An antibody Fv against a bacterial DUF433 domain-containing protein

The site on this bacterial DUF433 domain-containing protein posed a problem of mixed chemistry. Its helices and loops presented arginines, acidic side chains, aromatic rings and exposed backbone close together. An antibody Fv had to cover the nonpolar patches while supplying partners for the polar groups between them. All structures and binding effects described here were computed, and none was measured.

Target sequence: MTLHERIVRDPVICGGQPTFRGTRVLLRTVLGYLAHGERTETLLSDFPTLTEDDVRAAIAFAAASAAEDLPAPPPAPKDLKVA

Starting Fv: VH: QVQLVQSGAEVKKPGSSVKVSCKASGYPLALRAMHWVRQAPGQGLEWIGYIFLLQGSTEYNQKFKDKATITADESTNTAYMELSSLRSEDTAVYYCARLSLNSHYWGQGTLVTVSS VL: DIQMTQSPSTLSASVGDRVTITCSASSSVKWLHWYQQKPGKAPKLLIYTASKLQSGVPARFSGSGSGTEFTLTISSLQPDDFATYYCHQWDIFLTTFGQGTKVEVK

In silico complex, binder last:
């Protein structure tokens, strides 16, 4: 199973929000743990239906989203005065 | 270190409501599920429900779906459980708890007594 | 909706006795825990995932079982062990308790 196949949407699970395949664990829950500095060991103890590959899939999803969903800042205007 | 501190004992009349608080310290409350469990005098432990802010879910034991309302306030790191339409059989100690595979923390319990 | 049934409901025993408490589930349980509770106190985790001792729990406590049948054993009962014991099914989001087994002085 590839990393992107681990994150799915099912309309009857958590309202169709992204979850890890075969679980009710939301993608945002894992990303929230990581953002708070939780160790992977602690995360997997709280969600023992997940694996290290699921955690890696969450990070890969976030990286892909950052590449697609955030516009690049526009270049500075040629005549911009900097105070 | 993780600690759950609950509000004090309450004495209530039938038909009224009560709101029990559970202040968490040592972790962001939103990060983990907070469970509520009751124990009537001389009886066993009975699961009421949980709130899990990060997961965006609140779920109840069907028995308590019309009795209990569980909420939480991230800014004060406090969970709440409100019981409505109190009856004498709602007399119990009510616990908040953080439960996981190998890490369990319990509040000290809040006695709610419902009597005329 | 897993139903958890403990046996016996009450057990009279003496210091030094071997005590065995069983827990039966209506369907297969992934993660089964055992709690000890004394009057006026919150439950204390003894055994997690059926057989693993929580830190600080005396070695006289042990757990076994899988699927639908689980056992808590106290190899030699001590005065501090007179209490009520609960089996507890944890499923990440949802949880269920057995009705409890009171171990009391014979």
């Amino acid at each position: 199973m590839t990393l992107h196949e681990r994150i799915v949407r099912d309309p009857v699970i958590c309202g169709g929000q992204p979850t890890f395949r075969g679980t009710r664990v939301l993608l945002r829950t894992v990303l929230g743990y990581l953002a708070h500095g939780e160790r992977t060991e602690t995360l997997l103890s709280d969600f023992p239906t997940l694996t290290e590959d699921d955690v890696r899939a969450a990070i890969a999803f976030a990286a892909a989203s950052a590449a697609e969903d955030l516009p690049a800042p526009p270049p500075a205007p040629k005549d911009l005065k900097v105070a | 270190q993780v600690q759950l501190v609950q509000s004090g004992a309450e004495v209530k009349k039938p038909g009224s409501s009560v709101k029990v608080s559970c202040k968490a310290s040592g972790y962001p409350l939103a990060l983990r599920a907070m469970h509520w469990v009751r124990q009537a005098p001389g009886q066993g432990l009975e699961w009421i429900g949980y709130i899990f802010l990060l997961q965006g879910s609140t779920e109840y034991n069907q028995k308590f779906k019309d009795k209990a309302t569980i909420t939480a306030d991230e800014s004060t790191n406090t969970a709440y459980m409100e019981l409505s339409s109190l009856r004498s059989e709602d007399t119990a100690v009510y616990y908040c708890a953080r439960l996981s595979l190998n890490s369990h923390y319990w509040g000290q319990g809040t006695l709610v007594t419902v009597s005329s | 909706d897993i139903q958890m049934t403990q046996s016996p409901s009450t057990l009279s025993a003496s210091v030094g006795d071997r005590v065995t408490i069983t827990c039966s589930a209506s369907s297969s349980v992934k993660w089964l825990h055992w709690y000890q509770q004394k009057p006026g106190k919150a439950p204390k985790l003894l055994i997690y995932t059926a057989s693993k001792l929580q830190s600080g729990v005396p070695a006289r406590f042990s757990g076994s079982g899988s699927g639908t049948e689980f056992t808590l054993t106290i190899s030699s009962l001590q005065p501090d062990d007179f209490a009520t014991y609960y089996c507890h099914q944890w499923d990440i989001f949802l949880t269920t308790f057995g009705q409890g087994t009171k171990v009391e002085v014979k």

Heavy-chain residues carry the prefix H:, light-chain residues L:, and target residues no prefix. Numbering is sequential along each chain. Each design was compared with the parent sequence, meaning the best one found up to that point.

In the starting model, CDR-H1 lay against Tyr33, His36, Glu38 and Asp46, while CDR-H2 met the stretch from Arg24 to Tyr33 and also Phe47. CDR-H3 reached Ser45. The light chain covered Arg24, Val25 and the loop from Phe47 to Thr49.

The first design combined L:p.Lys30Tyr in CDR-L1 with L:p.Phe93Met in CDR-L3 and was predicted to weaken binding greatly. The lysine had only grazed Thr49, whereas the phenylalanine had packed against Arg24 and Val25. No reliable complex could be modelled for the variant. Losing a flat ring over those residues may have mattered, but the effects of the two replacements could not be separated.

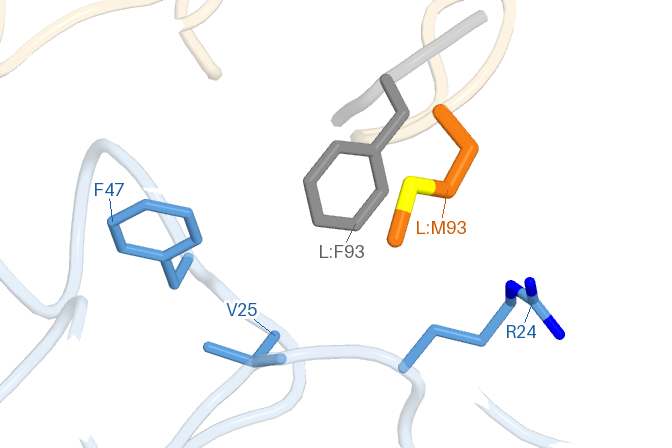
L:p.Phe93Met near Arg24, Val25 and Phe47, with the old side chain in gray, the new one in orange and target residues in blue. Here and below, any dashes link polar atoms that lie close in one sampled model; the text follows the consensus of the predictions, so the two can differ.

With H:p.Gln55Asn in CDR-H2, predicted binding was severely reduced. The glutamine had hydrogen-bonded to Thr29 and to the backbone of Arg24 and Leu26, packed against Leu26, and used its own backbone to bond to Arg28. Asparagine keeps the amide but is one methylene shorter. The variant had no dependable pose, so insufficient reach remained an inference.

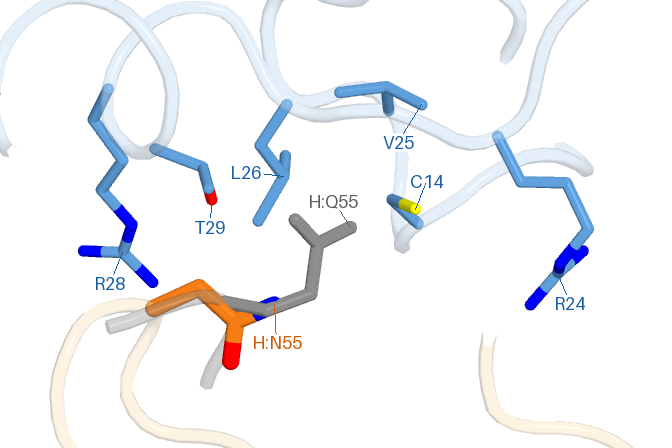
H:p.Gln55Asn beside Cys14, Arg24, Val25, Leu26, Arg28 and Thr29.

In CDR-H3, H:p.Leu101Ser was predicted to impair binding. The leucine had lightly brushed Ser45 and Pro48, while the serine packed against Ser45 and hydrogen-bonded to Asp46 through both side chain and backbone. Elsewhere, some packing was gained, but H:Leu31 lost its backbone bond to Tyr33 and its contact with Glu38. The new polar contacts apparently did not repay these losses and the removal of a nonpolar side chain.

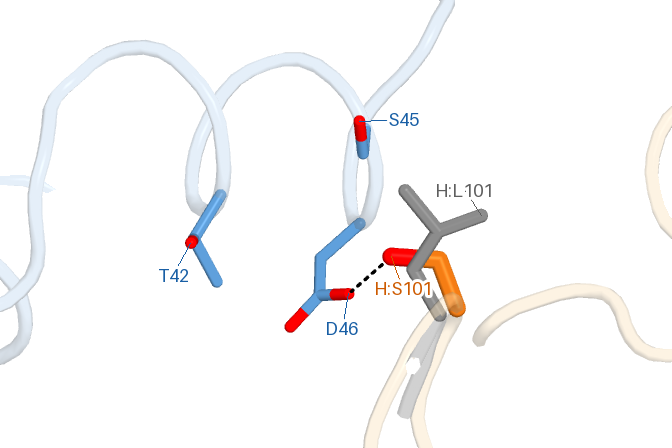
H:p.Leu101Ser near Thr42, Ser45 and Asp46, with the old binder superposed on the new pose.

Predicted binding was reduced by H:p.Leu31Tyr in CDR-H1. The leucine had rested against Tyr33, His36 and Glu38, with its backbone hydrogen-bonded to Tyr33. Tyrosine packed against Gly32 and His36 but gave up Tyr33 and Glu38, suggesting that a rigid ring fitted this helix face less well than a branched aliphatic group.

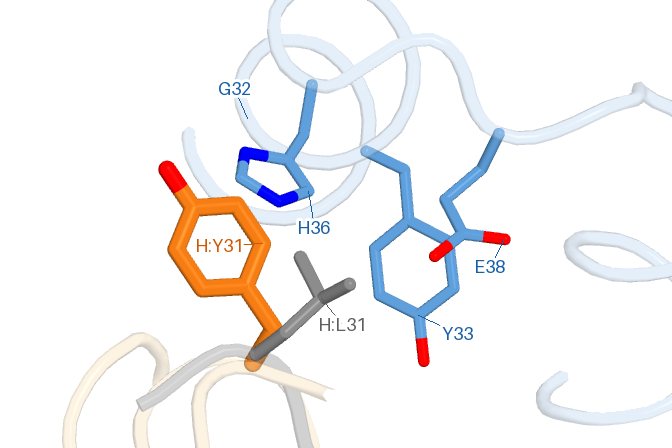
H:p.Leu31Tyr with Gly32, Tyr33, His36 and Glu38.

Pairing H:p.Leu101Lys with L:p.Phe93Gly was predicted to impair binding severely. The first replacement put a charge where leucine had skimmed Ser45 and Pro48, and the second removed the ring covering Arg24 and Val25. Either could have contributed, and the model settled on no trustworthy arrangement that might distinguish them.

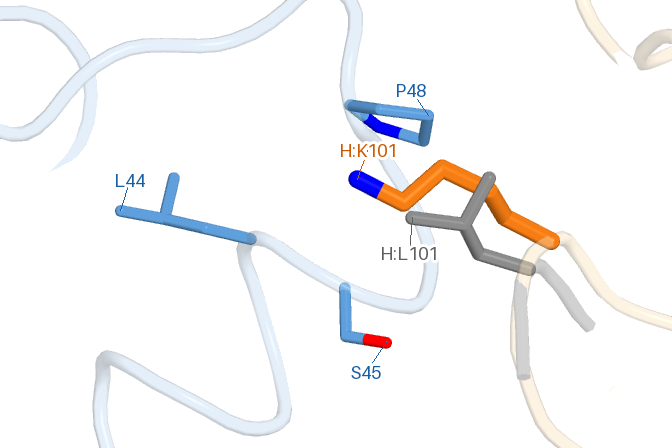
H:p.Leu101Lys near Leu44, Ser45 and Pro48, with the variant superposed on the earlier pose.

A design carrying H:p.Phe52Trp in CDR-H2 and L:p.Trp90Phe in CDR-L3 was predicted to weaken binding. The enlarged heavy-chain ring kept Phe47 and added Thr29, and the smaller light-chain ring still met Pro48. CDR-H3 gained contacts, while H:Leu31 lost its backbone bond to Tyr33. These mixed changes did not assign the loss to either replacement.

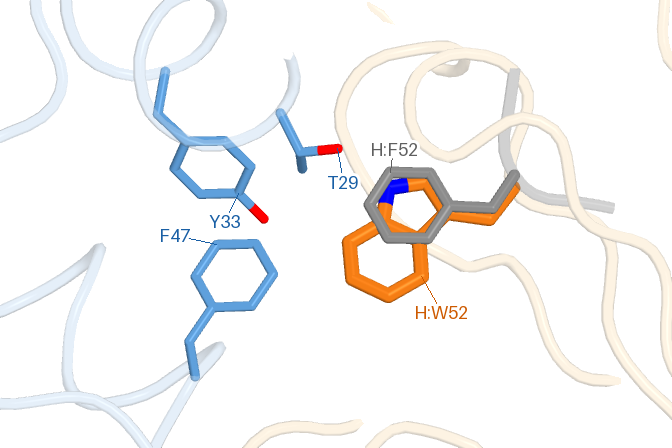
H:p.Phe52Trp among Thr29, Tyr33 and Phe47.

The replacement H:p.Gln55Glu was predicted to weaken binding drastically, and it yielded no credible pose. Glutamate has the reach of glutamine but cannot donate hydrogen bonds from its charged side chain. It probably could not reproduce the amide's bonds to the backbone of Arg24 and Leu26, and its charge would have been costly to bury.

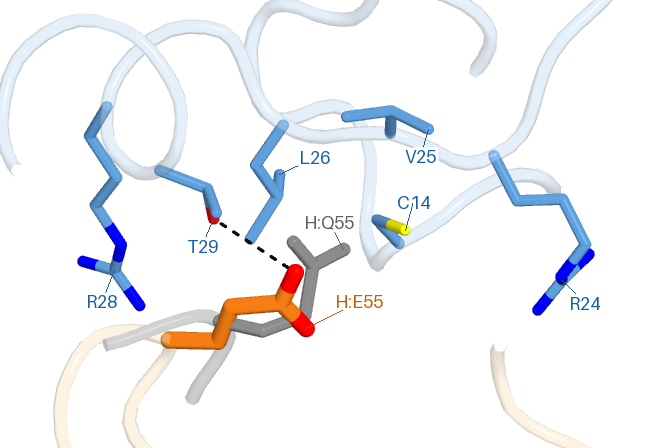
H:p.Gln55Glu beside Cys14, Arg24, Val25, Leu26, Arg28 and Thr29.

With L:p.Phe93Trp alone, predicted binding was improved. Tryptophan packed against Arg24 and Val25 as phenylalanine had, and its broader ring plausibly covered them more fully. Elsewhere, H:Ser100 came to rest on Asp46, H:Arg32 packed against Tyr33, and H:Leu101 formed a backbone-to-backbone hydrogen bond with Ser45, although H:Leu54 lost Gly32. This design became the parent sequence.

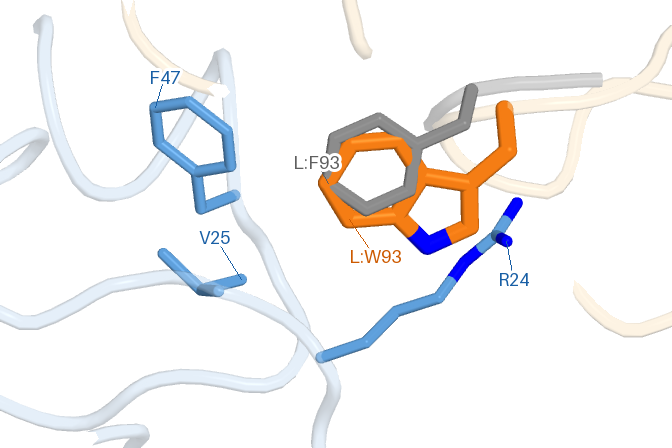
L:p.Phe93Trp with Arg24, Val25 and Phe47.

On that background, L:p.Trp90Phe by itself was predicted to impair binding. Both rings packed against Pro48, but with phenylalanine H:Leu31 lost its packing on Tyr33 and H:Arg32 its hydrogen bond to the same residue. Proline stacks well on aromatic faces, and the larger indole may have seated the whole Fv better.

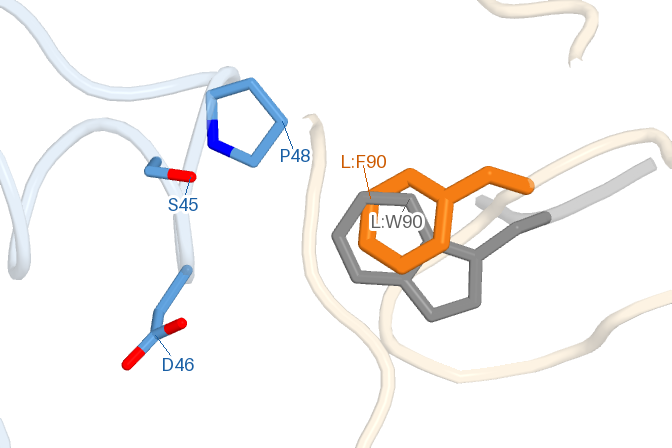
L:p.Trp90Phe near Ser45, Asp46 and Pro48.

The conservative replacement H:p.Arg98Lys in CDR-H3 was predicted to weaken binding. The arginine had made no persistent contact with the target, and the lysine only just reached Asp46. The contacts did not explain the result, though an arginine at the base of this loop often supports its conformation.

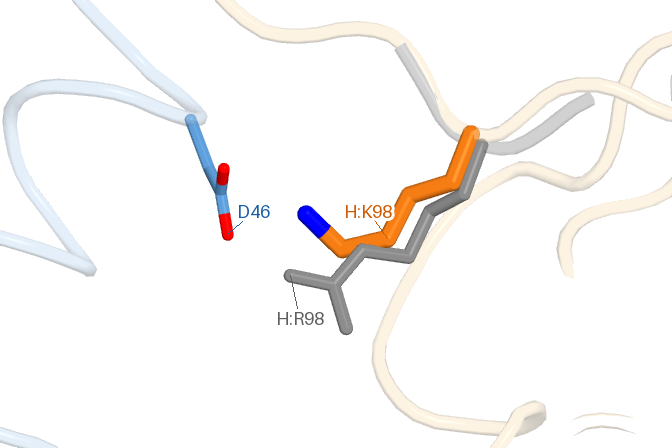
H:p.Arg98Lys and Asp46.

For L:p.Trp31Thr in CDR-L1, predicted binding was reduced. The tryptophan had packed against Pro48, whereas threonine merely grazed Ser45. H:Leu101 gained Glu41 and Thr42, and H:Ser100 exchanged packing on Asp46 for a hydrogen bond, but CDR-H1 lost packing on Tyr33 and Asp46. As at L:Trp90, a broad ring beside the proline appeared valuable.

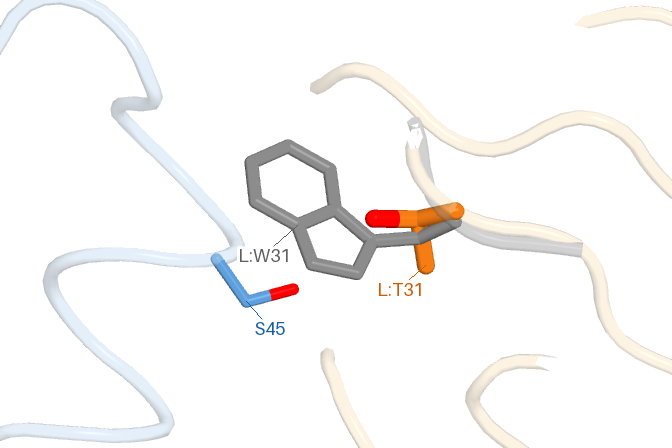
L:p.Trp31Thr near Ser45, with the old binder superposed on the new pose.

Introducing H:p.Asn102Tyr in CDR-H3 was predicted to impair binding. The asparagine had hydrogen-bonded to Ser45, and the tyrosine only packed against it. Although H:Leu54 regained Gly32, the exchange suggested that this small polar residue of the target was better served by a hydrogen-bond partner than by added bulk.

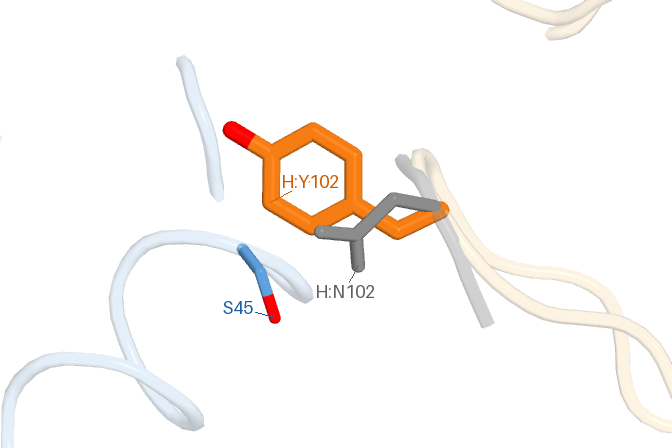
H:p.Asn102Tyr and Ser45.

Together, H:p.Leu54Ile and H:p.Gly56Asp in CDR-H2 were predicted to strengthen binding. Isoleucine kept the leucine's backbone bond to Arg28 and its packing on Thr29, and added packing on Arg28, while H:Gln55 gained contact with Val25. The aspartate, like the glycine, made only marginal contact with Arg28. Closer packing or a favorable charge near the arginine could have helped, but neither replacement was tested alone. Both entered the parent sequence.

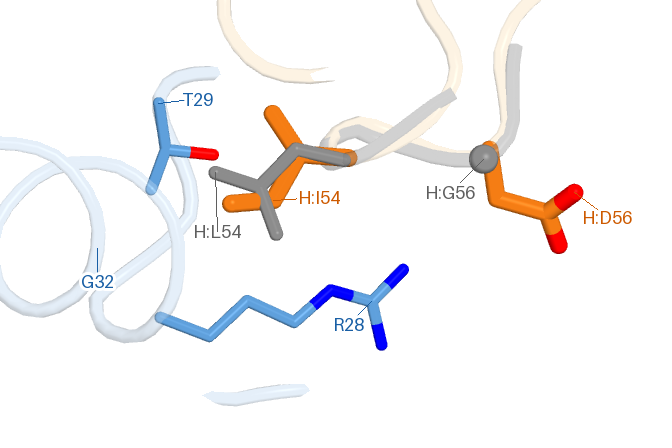
H:p.Leu54Ile and H:p.Gly56Asp with Arg28, Thr29 and Gly32.

Predicted binding was reduced with H:p.Leu31Gln. In the parent sequence, the leucine packed against Gly32, Tyr33 and His36 and made its backbone bond to Tyr33, but glutamine retained only His36. The pose shifted, gaining some packing while breaking the salt bridges from H:Arg32 to Asp46 and from H:Glu59 to Arg24. Taken with the tyrosine variant, this suggested that leucine's shape and nonpolar character helped to position the Fv.

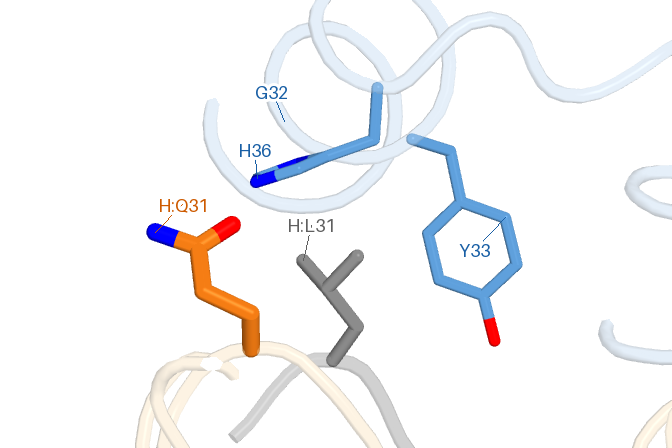
H:p.Leu31Gln against Gly32, Tyr33 and His36.

At the next position in CDR-H1, H:p.Arg32Lys was predicted to improve binding. Lysine preserved the salt bridges that arginine by then made with Glu38 and Asp46, though not its packing on Tyr33. H:Ser100 gained a hydrogen bond to Ser45, and H:Gln55 lost Val25. The smaller ammonium group may have fitted better between the carboxylates, but the contacts did not establish this. The lysine was carried forward into the parent sequence.

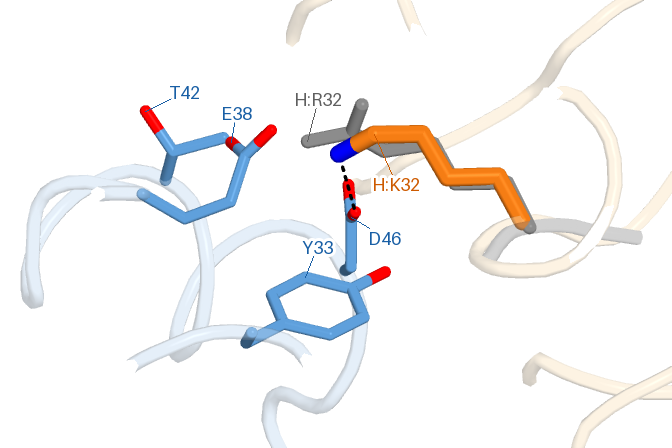
H:p.Arg32Lys among Tyr33, Glu38, Thr42 and Asp46.

Changing that residue again, with H:p.Lys32Tyr, was predicted to weaken binding greatly. Tyrosine packed against Tyr33 and Glu38 and hydrogen-bonded to Glu38, but the salt bridges were gone, as was the contact of L:Ile92 with Thr49. Since both arginine and lysine had paired with Glu38 and Asp46, positive charge seemed to be the main requirement here.

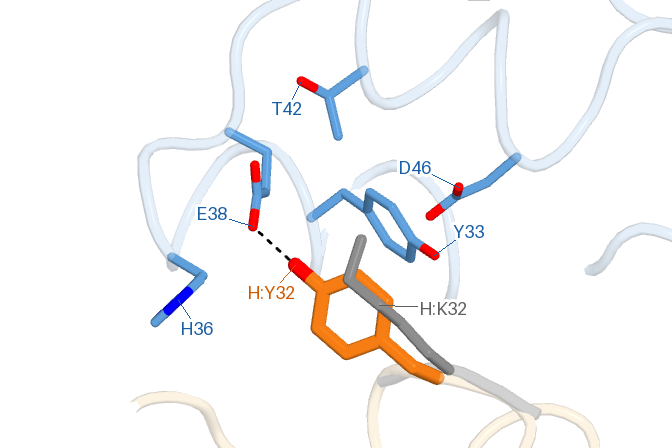
H:p.Lys32Tyr among Tyr33, His36, Glu38, Thr42 and Asp46.

With H:p.Gln55Leu, predicted binding was sharply reduced, and no well-defined complex emerged. Leucine might have packed against Leu26, but its side chain could not replace the hydrogen bonds to Thr29 and the backbone of Arg24 and Leu26. Considered with asparagine and glutamate, it implied a need for both the length and the neutral amide of glutamine.

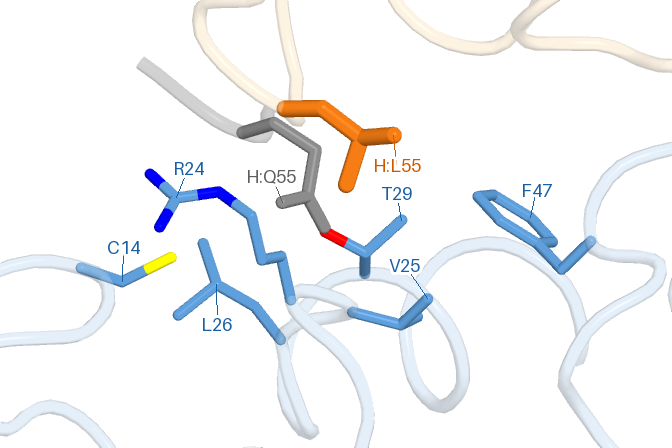
H:p.Gln55Leu near Cys14, Arg24, Val25, Leu26, Thr29 and Phe47.

Tested singly, H:p.Leu101Lys was predicted to impair binding. The leucine by then packed against Ser45 and Pro48 and shared a backbone hydrogen bond with Ser45, whereas lysine kept only Pro48. The neighboring H:Ser100 also lost Ser45 and Asp46. Together with the serine variant, this suggested that a nonpolar side chain best suited this part of CDR-H3.

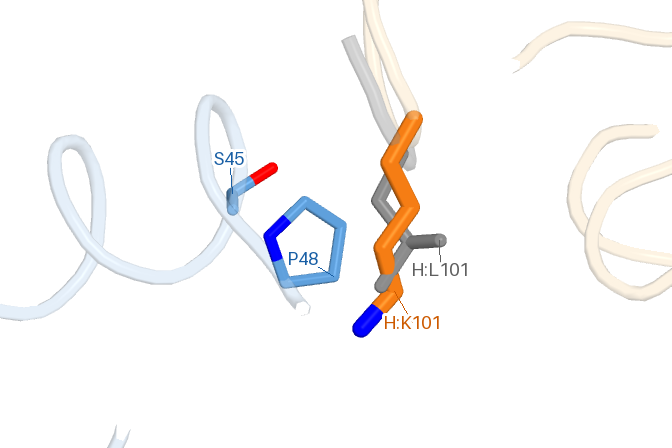
H:p.Leu101Lys with Ser45 and Pro48.

The best design overall carried L:p.Phe93Trp, H:p.Leu54Ile, H:p.Gly56Asp and H:p.Arg32Lys. Its predicted binding was greatly improved over that of the starting Fv, and its interface was modelled with confidence.

Final Fv: VH: QVQLVQSGAEVKKPGSSVKVSCKASGYPLALKAMHWVRQAPGQGLEWIGYIFLIQDSTEYNQKFKDKATITADESTNTAYMELSSLRSEDTAVYYCARLSLNSHYWGQGTLVTVSS VL: DIQMTQSPSTLSASVGDRVTITCSASSSVKWLHWYQQKPGKAPKLLIYTASKLQSGVPARFSGSGSGTEFTLTISSLQPDDFATYYCHQWDIWLTTFGQGTKVEVK

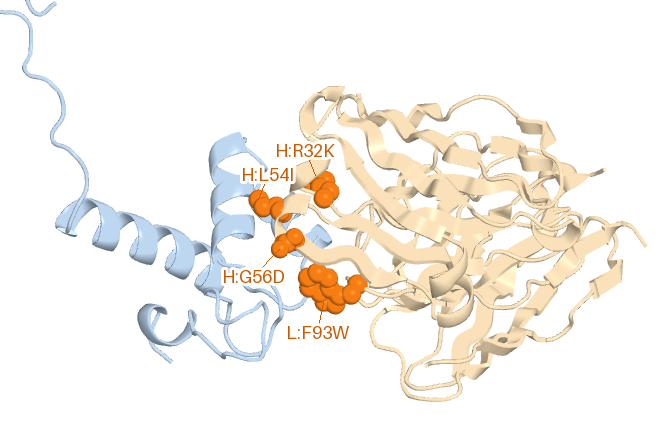
The whole final complex, with the target in pale blue, the Fv in pale orange and side chains that differ from the start as orange spheres.

The predictions favored a binder that met each polar feature of this target with a closely matched partner. H:Gln55 supplied an amide of suitable length for Thr29 and the backbone of Arg24 and Leu26. H:Lys32 placed a positive charge between Glu38 and Asp46, and H:Asn102 hydrogen-bonded to Ser45. Around them, the predictions favored leucines at H:31, against Tyr33 and His36, and at H:101, against Ser45 and Pro48. They also favored tryptophans at L:31 and L:90 beside Pro48 and at L:93 over Arg24 and Val25. H:Ile54 and H:Asp56, near Arg28, were supported only as a pair. The bridge from H:Glu59 to Arg24 and the packing of H:Pro28 and L:Ile92 were present but untested.

The clearest changes to avoid were shortening, charging or removing the amide at H:55 and losing the cation at H:32. The predictions also disfavored smaller side chains around Pro48, polar substitutes for the two leucines, tyrosine at H:102 and lysine in place of H:Arg98. New contacts seldom compensated when established ones were displaced.